# Single replacements in a nanobody against nicotinate-nucleotide adenylyltransferase

The target is nicotinate-nucleotide adenylyltransferase.

Target sequence: MRAVYPGSFNPPTIGHIAIVNSAIDHFGISELHLAISTVALGKEKLTVPSVADRVEILRRSLNQIPEASVLETRKQLIADIAEGYDLVILGADKWAQLHDLAFYKDQEHMTQCLRRLPKLAVAPRDGIAVPQEILLTVPEEINSISSSQVRRGKFEWMTKEAYEIGKDRGFWGIS

Starting nanobody, numbered sequentially along the chain: DVQLQASGGGSVQAGGSLRLSCVASQNISIFGGIGWYRQVPGSQRERVALIYQGKITYAGSVEGRFTISRDNAKNSIYLQMNNLKPEDSAVYYCRARRYVAYWGQGTQVTVSS

Predicted complex (target, then binder):
Amino acid sequence: MRAVYPGSFNPPTIGHIAIVNSAIDHFGISELHLAISTVALGKEKLTVPSVADRVEILRRSLNQIPEASVLETRKQLIADIAEGYDLVILGADKWAQLHDLAFYKDQEHMTQCLRRLPKLAVAPRDGIAVPQEILLTVPEEINSISSSQVRRGKFEWMTKEAYEIGKDRGFWGIS
Amino acid sequence: DVQLQASGGGSVQAGGSLRLSCVASQNISIFGGIGWYRQVPGSQRERVALIYQGKITYAGSVEGRFTISRDNAKNSIYLQMNNLKPEDSAVYYCRARRYVAYWGQGTQVTVSS
């Protein structure tokens, strides 16, 4: 089984690692790509950390997970990223994006994209409704972990590798 | 911090059997995913057997020949390997996971034809 997990991973968190491990175990995944889009509406050179830095840090955060690797993609739509995979894993932000008309030409385009999706698994997040049949079971303590809260100072939620590299290179405001 | 100690590897002729053991430094009942992986030099580790939420799964190449089990009272994970083939030769690693994974140091299995 080949799976894809699109996300920003900015930074990678212990929540991302828990989702990856739970999905691998639950579905018997042999190949899992964590996909980072290189296209940020022409803004990729203005970000710190850059896409290249995030890819490196994510790869190091996955070093103990043999089924997992990082994929760079120029695709932005989830249906396009998931093409050729048996399973797509979504976090809460990508679940919301999947049903947001702002990302599509129109309603017909969204409907066509949703029909193209492979099997879904959605990671739980406090306050986000997800159908039970596609909800991925993870340890409950990670449901509140997010990269945005890490960027606001919850550095203990970072992967060890992201914290060390981020501190050394001045990413994410780590003092 | 969790430590896993793997043992029970060795040399055996094709058709033979071995039983691998893995002892955890903590109560293994807290782990949601428990398994065995194997690695041939120059390749990535591959999953051989998994216990997850009471469900057992095997790699197709070992199904019907290998049996994973656990003994919570002994903090131990086992892999019974029967009808061994030369292609089963590898270093075998036990794994225990809650949200992050912990790995044993590995035990060598060598099957001669």
């Amino acid at each position: 089984m080949r799976a894809v997990y699109p996300g920003s991973f900015n930074p990678p968190t212990i929540g991302h690692i828990a989702i990856v491990n739970s999905a691998i175990d639950h579905f018997g995944i042999s190949e899992l790509h964590l996909a980072i889009s290189t296209v940020a509406l022409g803004k990729e050179k203005l970000t710190v950390p850059s896409v290249a830095d995030r890819v490196e840090i994510l790869r190091r955060s996955l070093n103990q997970i043999p089924e997992a690797s990082v994929l760079e993609t120029r695709k932005q739509l989830i249906a396009d990223i998931a093409e050729g995979y048996d399973l797509v894993i979504l976090g809460a932000d990508k679940w919301a994006q999947l049903h947001d008309l702002a990302f599509y030409k129109d309603q017909e385009h969204m409907t066509q994209c949703l029909r193209r999706l492979p099997k879904l698994a959605v990671a739980p997040r406090d306050g986000i409704a997800v159908p039970q049949e596609i909800l991925l079971t993870v340890p409950e303590e990670i449901n509140s972990i997010s990269s945005s809260q890490v960027r606001r100072g919850k550095f203990e939620w970072m992967t060890k590798e992201a914290y060390e590299i981020g501190k050394d290179r001045g990413f994410w405001g780590i003092s | 911090d969790v430590q896993l100690q793997a043992s029970g590897g060795g040399s055996v002729q094709a058709g033979g059997s071995l039983r691998l053991s893995c002892v955890a430094s903590q109560n293994i009942s807290i782990f949601g995913g428990i398994g065995w992986y194997r690695q041939v030099p120059g390749s990535q580790r591959e999953r051989v057997a998994l216990i997850y939420q009471g469900k057992i799964t095997y790699a197709g190449s070992v199904e019907g020949r290998f049996t994973i089990s656990r003994d919570n009272a002994k903090n131990s994970i086992y892999l019974q390997m029967n009808n061994l083939k030369p292609e089963d030769s590898a270093v075998y690693y036990c794994r225990a996971r809650r949200y992050v994974a912990y790995w044993g140091q590995g035990t060598q299995v060598t099957v001669s034809s």

All structures and outcomes described here are computed predictions, and none has been tested experimentally.

## p.Leu50Tyr

The first mutant places tyrosine at nanobody position 50, in CDR2, where leucine rests against Asp25 of a target helix. It is predicted to bind worse than the starting design, which remains the current lead. No reliable binding arrangement emerges, so new contacts cannot be assigned. A rigid, polar-tipped ring may fit poorly in the space leucine occupies.

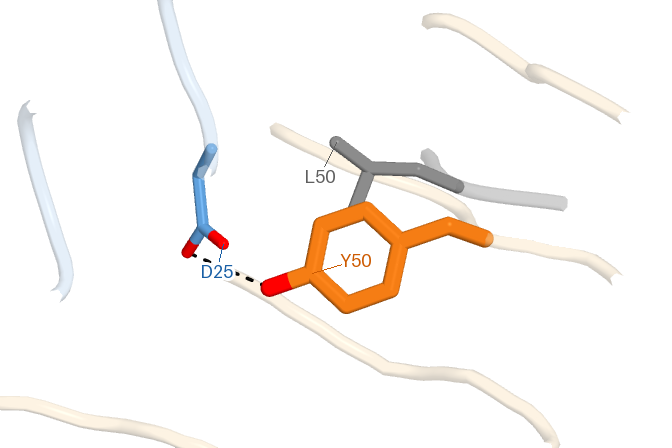
The p.Leu50Tyr site beside target Asp25, with the old side chain in gray, the new one in orange and target residues in blue. Only one of the repeated predictions is pictured each time, with dashes for its possible hydrogen bonds; the text goes by what most predictions agree on, which may be fewer bonds.

## p.Arg95Lys

Arg95 in CDR3 forms a hydrogen bond with target Asn21 and a salt bridge with target Asp25. With lysine here, computed binding goes down, and the replacement is dropped. The mutant's position on the target is uncertain. Lysine retains the charge, but probably lacks the reach and the spread of hydrogen-bond donors that let arginine engage both residues.

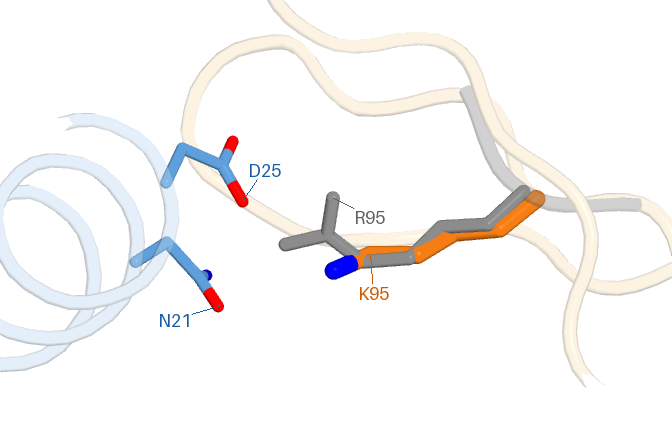
Close-up of p.Arg95Lys with target Asn21 and Asp25.

## p.Gly32Met

Gly32 in CDR1 has no consistent contact with the target. Replacing it with methionine is predicted to stabilize the complex greatly, and this mutant becomes the current lead. Met32 lies against Pro139 in a target loop. Its flexible, nonpolar side chain likely covers a hydrophobic surface that glycine cannot reach.

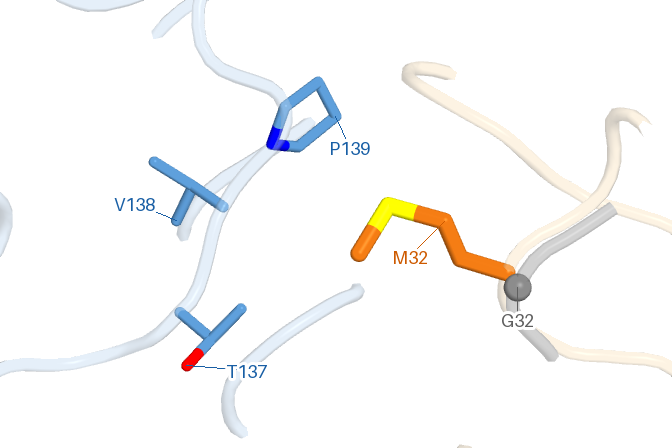
Position 32 in p.Gly32Met, shown with target Thr137, Val138 and Pro139.

## p.Arg98Tyr

Tyrosine next takes the place of Arg98, a CDR3 residue that forms a salt bridge with target Glu141. Computed binding is essentially unchanged, and the current lead stands. Tyr98 hydrogen-bonds to Glu141 and touches Pro139, while nanobody Arg95 loses its hydrogen bond to target Asn21. The gains and losses appear to cancel.

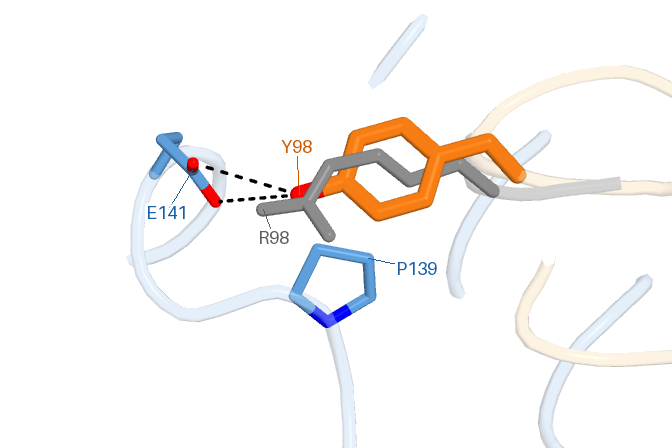
The p.Arg98Tyr replacement near target Pro139 and Glu141.

## p.Lys55Arg

Lys55 in CDR2 makes no lasting contact with the target. Arginine is predicted to be tolerated without a clear benefit, so lysine stays. Arg55 hydrogen-bonds to the backbone of target Asp25 and His26, but the bond between nanobody Arg97 and target Ser22 disappears. Polar contacts at an exposed edge compete with water and may add little overall.

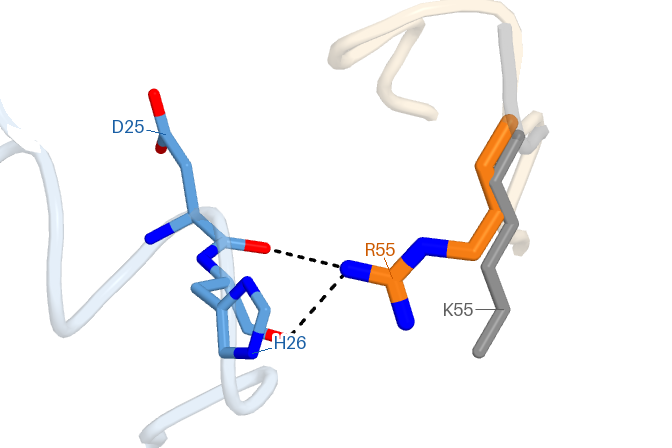
View of p.Lys55Arg alongside target Asp25 and His26.

## p.Tyr52His

This replacement puts histidine in place of Tyr52, whose CDR2 side chain sits against target Asp25 and His26. The mutant is predicted to bind about as well as the current lead and is not adopted. His52 touches the same residues, suggesting that a smaller aromatic ring can do the same job.

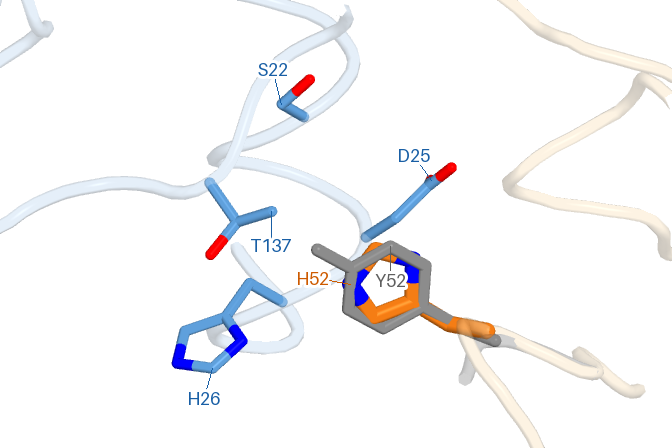
Close-up of p.Tyr52His among target Ser22, Asp25, His26 and Thr137.

## p.Tyr99Pro

In the current lead, Tyr99 of CDR3 contacts target Pro139, Glu141 and Ile142. It also hydrogen-bonds to Glu141 and, through its backbone, to target Asn21. Proline here is predicted to be severely damaging and is discarded. The model cannot place this mutant with confidence. Proline has no backbone amide hydrogen, restricts loop shape and offers a short side chain, any of which could disrupt the fit.

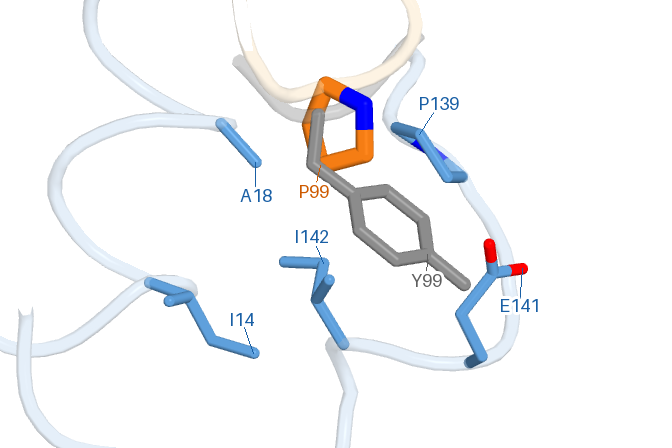
The p.Tyr99Pro site with target Ile14, Ala18, Pro139, Glu141 and Ile142.

## p.Leu50His

Histidine is now tried at Leu50, the CDR2 residue touching target Asp25. Computed binding falls sharply, and leucine is kept. As with tyrosine, no dependable complex is obtained. Both results suggest that this position suits an aliphatic side chain better than a flat ring bearing polar atoms, even beside an acidic residue.

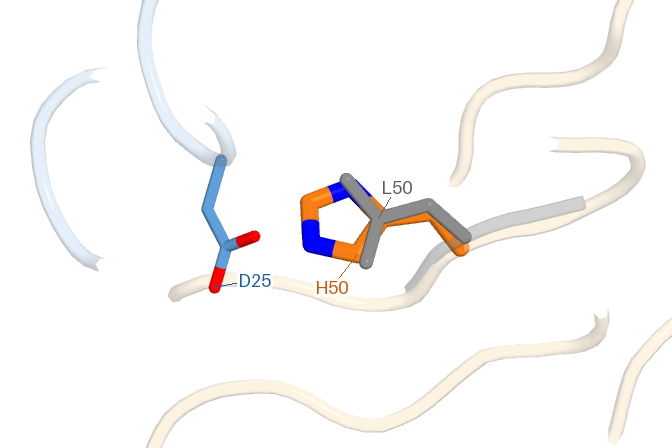
Position 50 in p.Leu50His, next to target Asp25.

## p.Ala101Pro

Ala101 in CDR3 only grazes target Asn21. Its replacement by proline is predicted to be neutral, leaving the current lead in place. Pro101 meets target Gln64 and Ile65. The backbone here seems to accommodate proline, although the contacts do not explain why the added packing brings no gain.

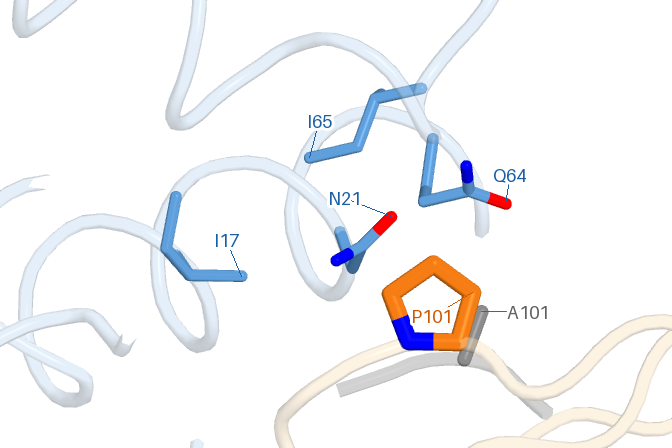
View of p.Ala101Pro with target Ile17, Asn21, Gln64 and Ile65.

## p.Arg97Lys

Arg97 in CDR3 lies along target Asn21 and Asp25, hydrogen-bonds to Ser22 and forms a salt bridge with Asp25. Lysine at this position is predicted to destabilize the complex strongly and is not retained. The binding geometry becomes uncertain. As at position 95, charge alone seems insufficient, perhaps because the broad guanidinium group of arginine can span neighbouring polar partners.

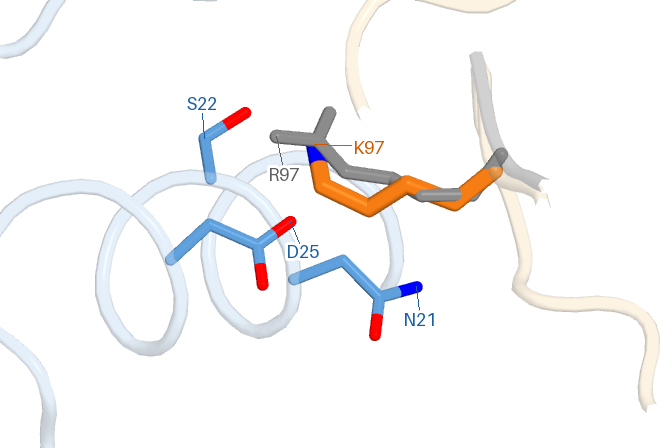
The p.Arg97Lys replacement facing target Asn21, Ser22 and Asp25.

## p.Tyr52Gln

Glutamine replaces the Tyr52 ring that contacts target Asp25 and His26. This mutant is predicted to bind worse, so tyrosine remains. Gln52 touches Asp25 but not His26. In the nanobody framework, Arg47 gains a hydrogen bond to the Asp25 backbone, while Tyr37 loses its packing against target Pro66 and Glu67 and its hydrogen bond to Glu67. Since histidine is tolerated, a ring at position 52 may help hold the whole nanobody in register.

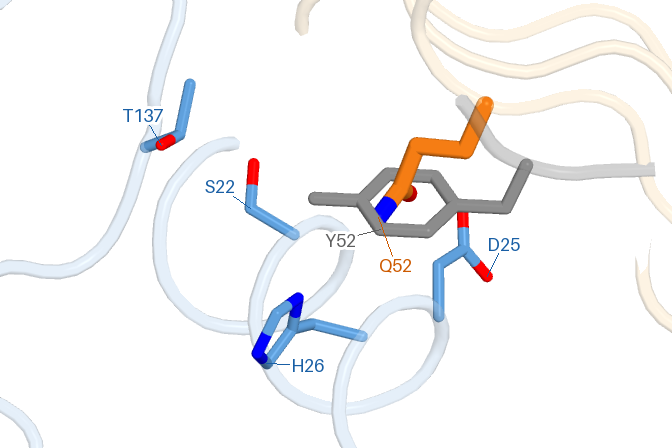
Close-up of p.Tyr52Gln with target Ser22, Asp25, His26 and Thr137.

## p.Arg95Gln

Here glutamine is substituted for Arg95, which bonds to target Asn21 and Asp25. Computed binding drops steeply, and the current lead is unchanged. No trustworthy placement is found. Glutamine is shorter and cannot form a salt bridge, so its larger penalty relative to lysine suggests that both charge and arginine's shape matter.

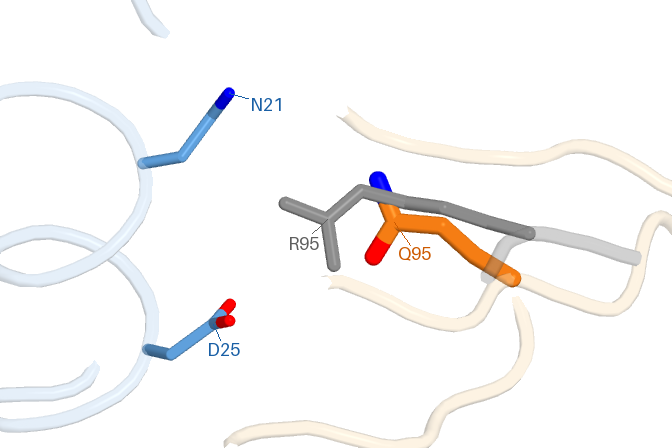
The p.Arg95Gln site beside target Asn21 and Asp25.

## p.Arg98Phe

Phenylalanine replaces Arg98, the salt-bridge partner of target Glu141. The replacement is predicted to be damaging and is set aside. Phe98 contacts target Ala18 and Pro139, and its backbone hydrogen-bonds to Asn21, but it has no bond to Glu141. Nanobody Arg95 and Arg97 also lose their hydrogen bonds to Asn21 and Ser22, respectively. Comparison with the tolerated tyrosine suggests that position 98 benefits from a polar tip able to engage Glu141.

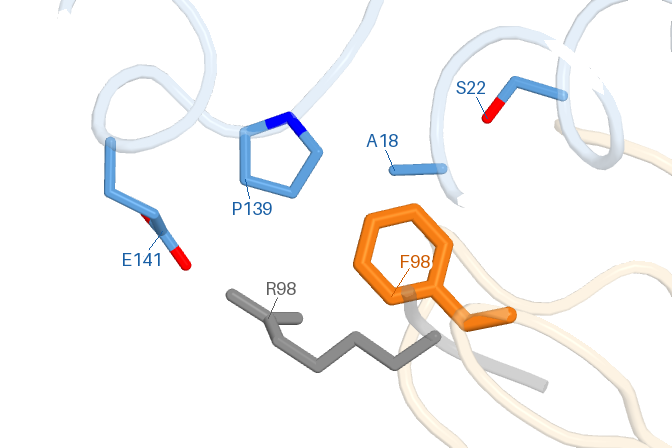
View of p.Arg98Phe with target Ala18, Ser22, Pro139 and Glu141.

## p.Tyr99Ile

Isoleucine is introduced at Tyr99, which touches target Pro139, Glu141 and Ile142 and hydrogen-bonds to Asn21 and Glu141. The mutant is predicted to bind much better and becomes the current lead, carrying Met32 with it. Ile99 gives up the hydrogen bond to Glu141, keeps the other contacts, including the backbone bond to Asn21, and additionally reaches target Ile14 and Ala18. A compact, branched side chain probably settles more fully into this largely nonpolar patch between helices.

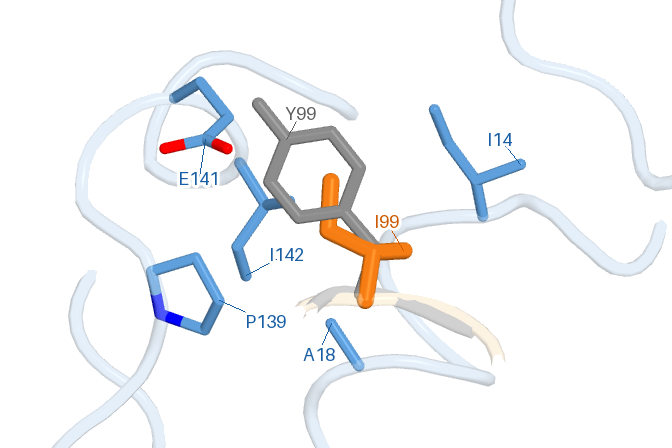
Position 99 in p.Tyr99Ile, surrounded by target Ile14, Ala18, Pro139, Glu141 and Ile142.

## p.Ile99Trp

Tryptophan then replaces Ile99, which nestles among target Ile14, Ala18, Pro139, Glu141 and Ile142. Computed binding goes down markedly, and isoleucine is retained. Trp99 preserves the backbone bond to target Asn21 and touches Pro139 and Glu141, but misses Ile14, Ala18 and Ile142. Nanobody Met32 loses contact with target Val138, Arg98 with Pro139, and Arg97 its hydrogen bond to Ser22. The indole is likely too bulky to enter the patch and displaces its neighbours.

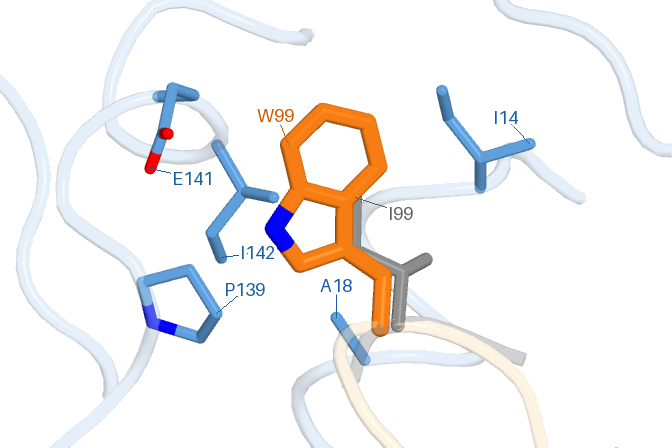
The p.Ile99Trp replacement against target Ile14, Ala18, Pro139, Glu141 and Ile142.

## p.Gly33Arg

Gly33 in CDR1 makes only marginal contact with target Asp25. Arginine here is predicted to be highly damaging, so the current lead is kept. The mutant has no well-defined position on the target. Although Asp25 is acidic, nanobody Arg95 and Arg97 already pair with it, and another long cation may crowd them. The loop may also need glycine's flexibility.

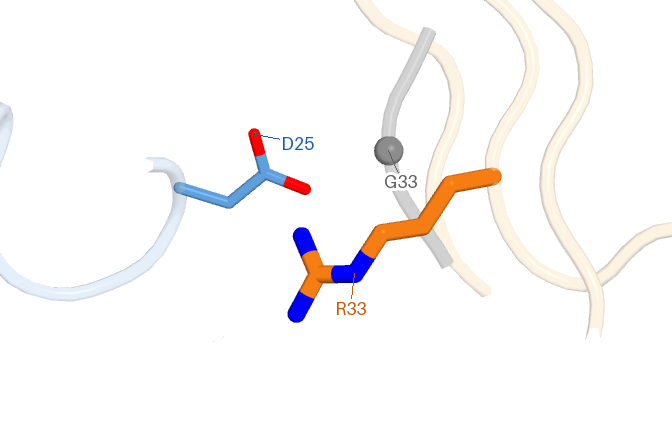
Close-up of p.Gly33Arg near target Asp25.

## The resulting design and what the target favors

The best design overall is p.Gly32Met/p.Tyr99Ile. It is predicted to bind far better than the starting nanobody, with a confidently modelled interface.

Final sequence: DVQLQASGGGSVQAGGSLRLSCVASQNISIFMGIGWYRQVPGSQRERVALIYQGKITYAGSVEGRFTISRDNAKNSIYLQMNNLKPEDSAVYYCRARRIVAYWGQGTQVTVSS

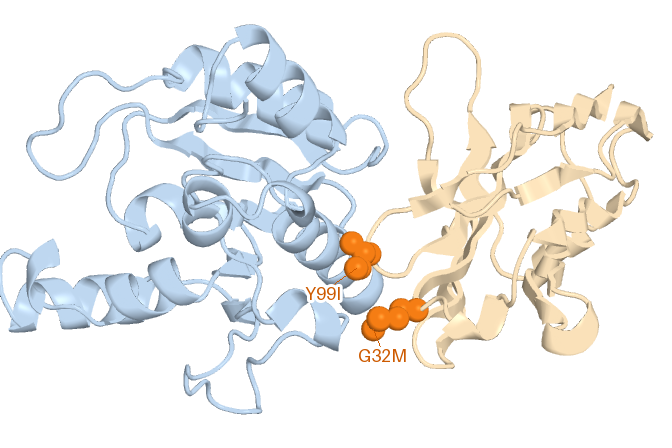
The whole final complex, with the target in pale blue, the nanobody in pale orange and the side chains of p.Gly32Met/p.Tyr99Ile as orange spheres.

The predictions favor a polar core on the target helix bearing Asn21, Ser22 and Asp25, held by arginines at nanobody positions 95 and 97. Beside these, they favor leucine at 50, an aromatic ring at 52 facing Asp25 and His26, and glycine at 33. Nanobody framework residues Tyr37, Gln44, Arg45, Arg47 and Trp103 engage the target loops at Gly28–Ile29 and Gln64–Glu67, although their contribution is not probed by any replacement.

The predicted gains come from well-fitted nonpolar side chains: methionine at 32 against target Val138 and Pro139, and isoleucine at 99 among target Ile14, Ala18, Pro139 and Ile142, with its backbone bonded to Asn21. Position 98 is best left with a side chain that can bond to target Glu141, such as arginine or tyrosine. The predictions argue against lysine at 95 or 97, glutamine at 52 or 95, tyrosine or histidine at 50, phenylalanine at 98, proline or tryptophan at 99, and arginine at 33.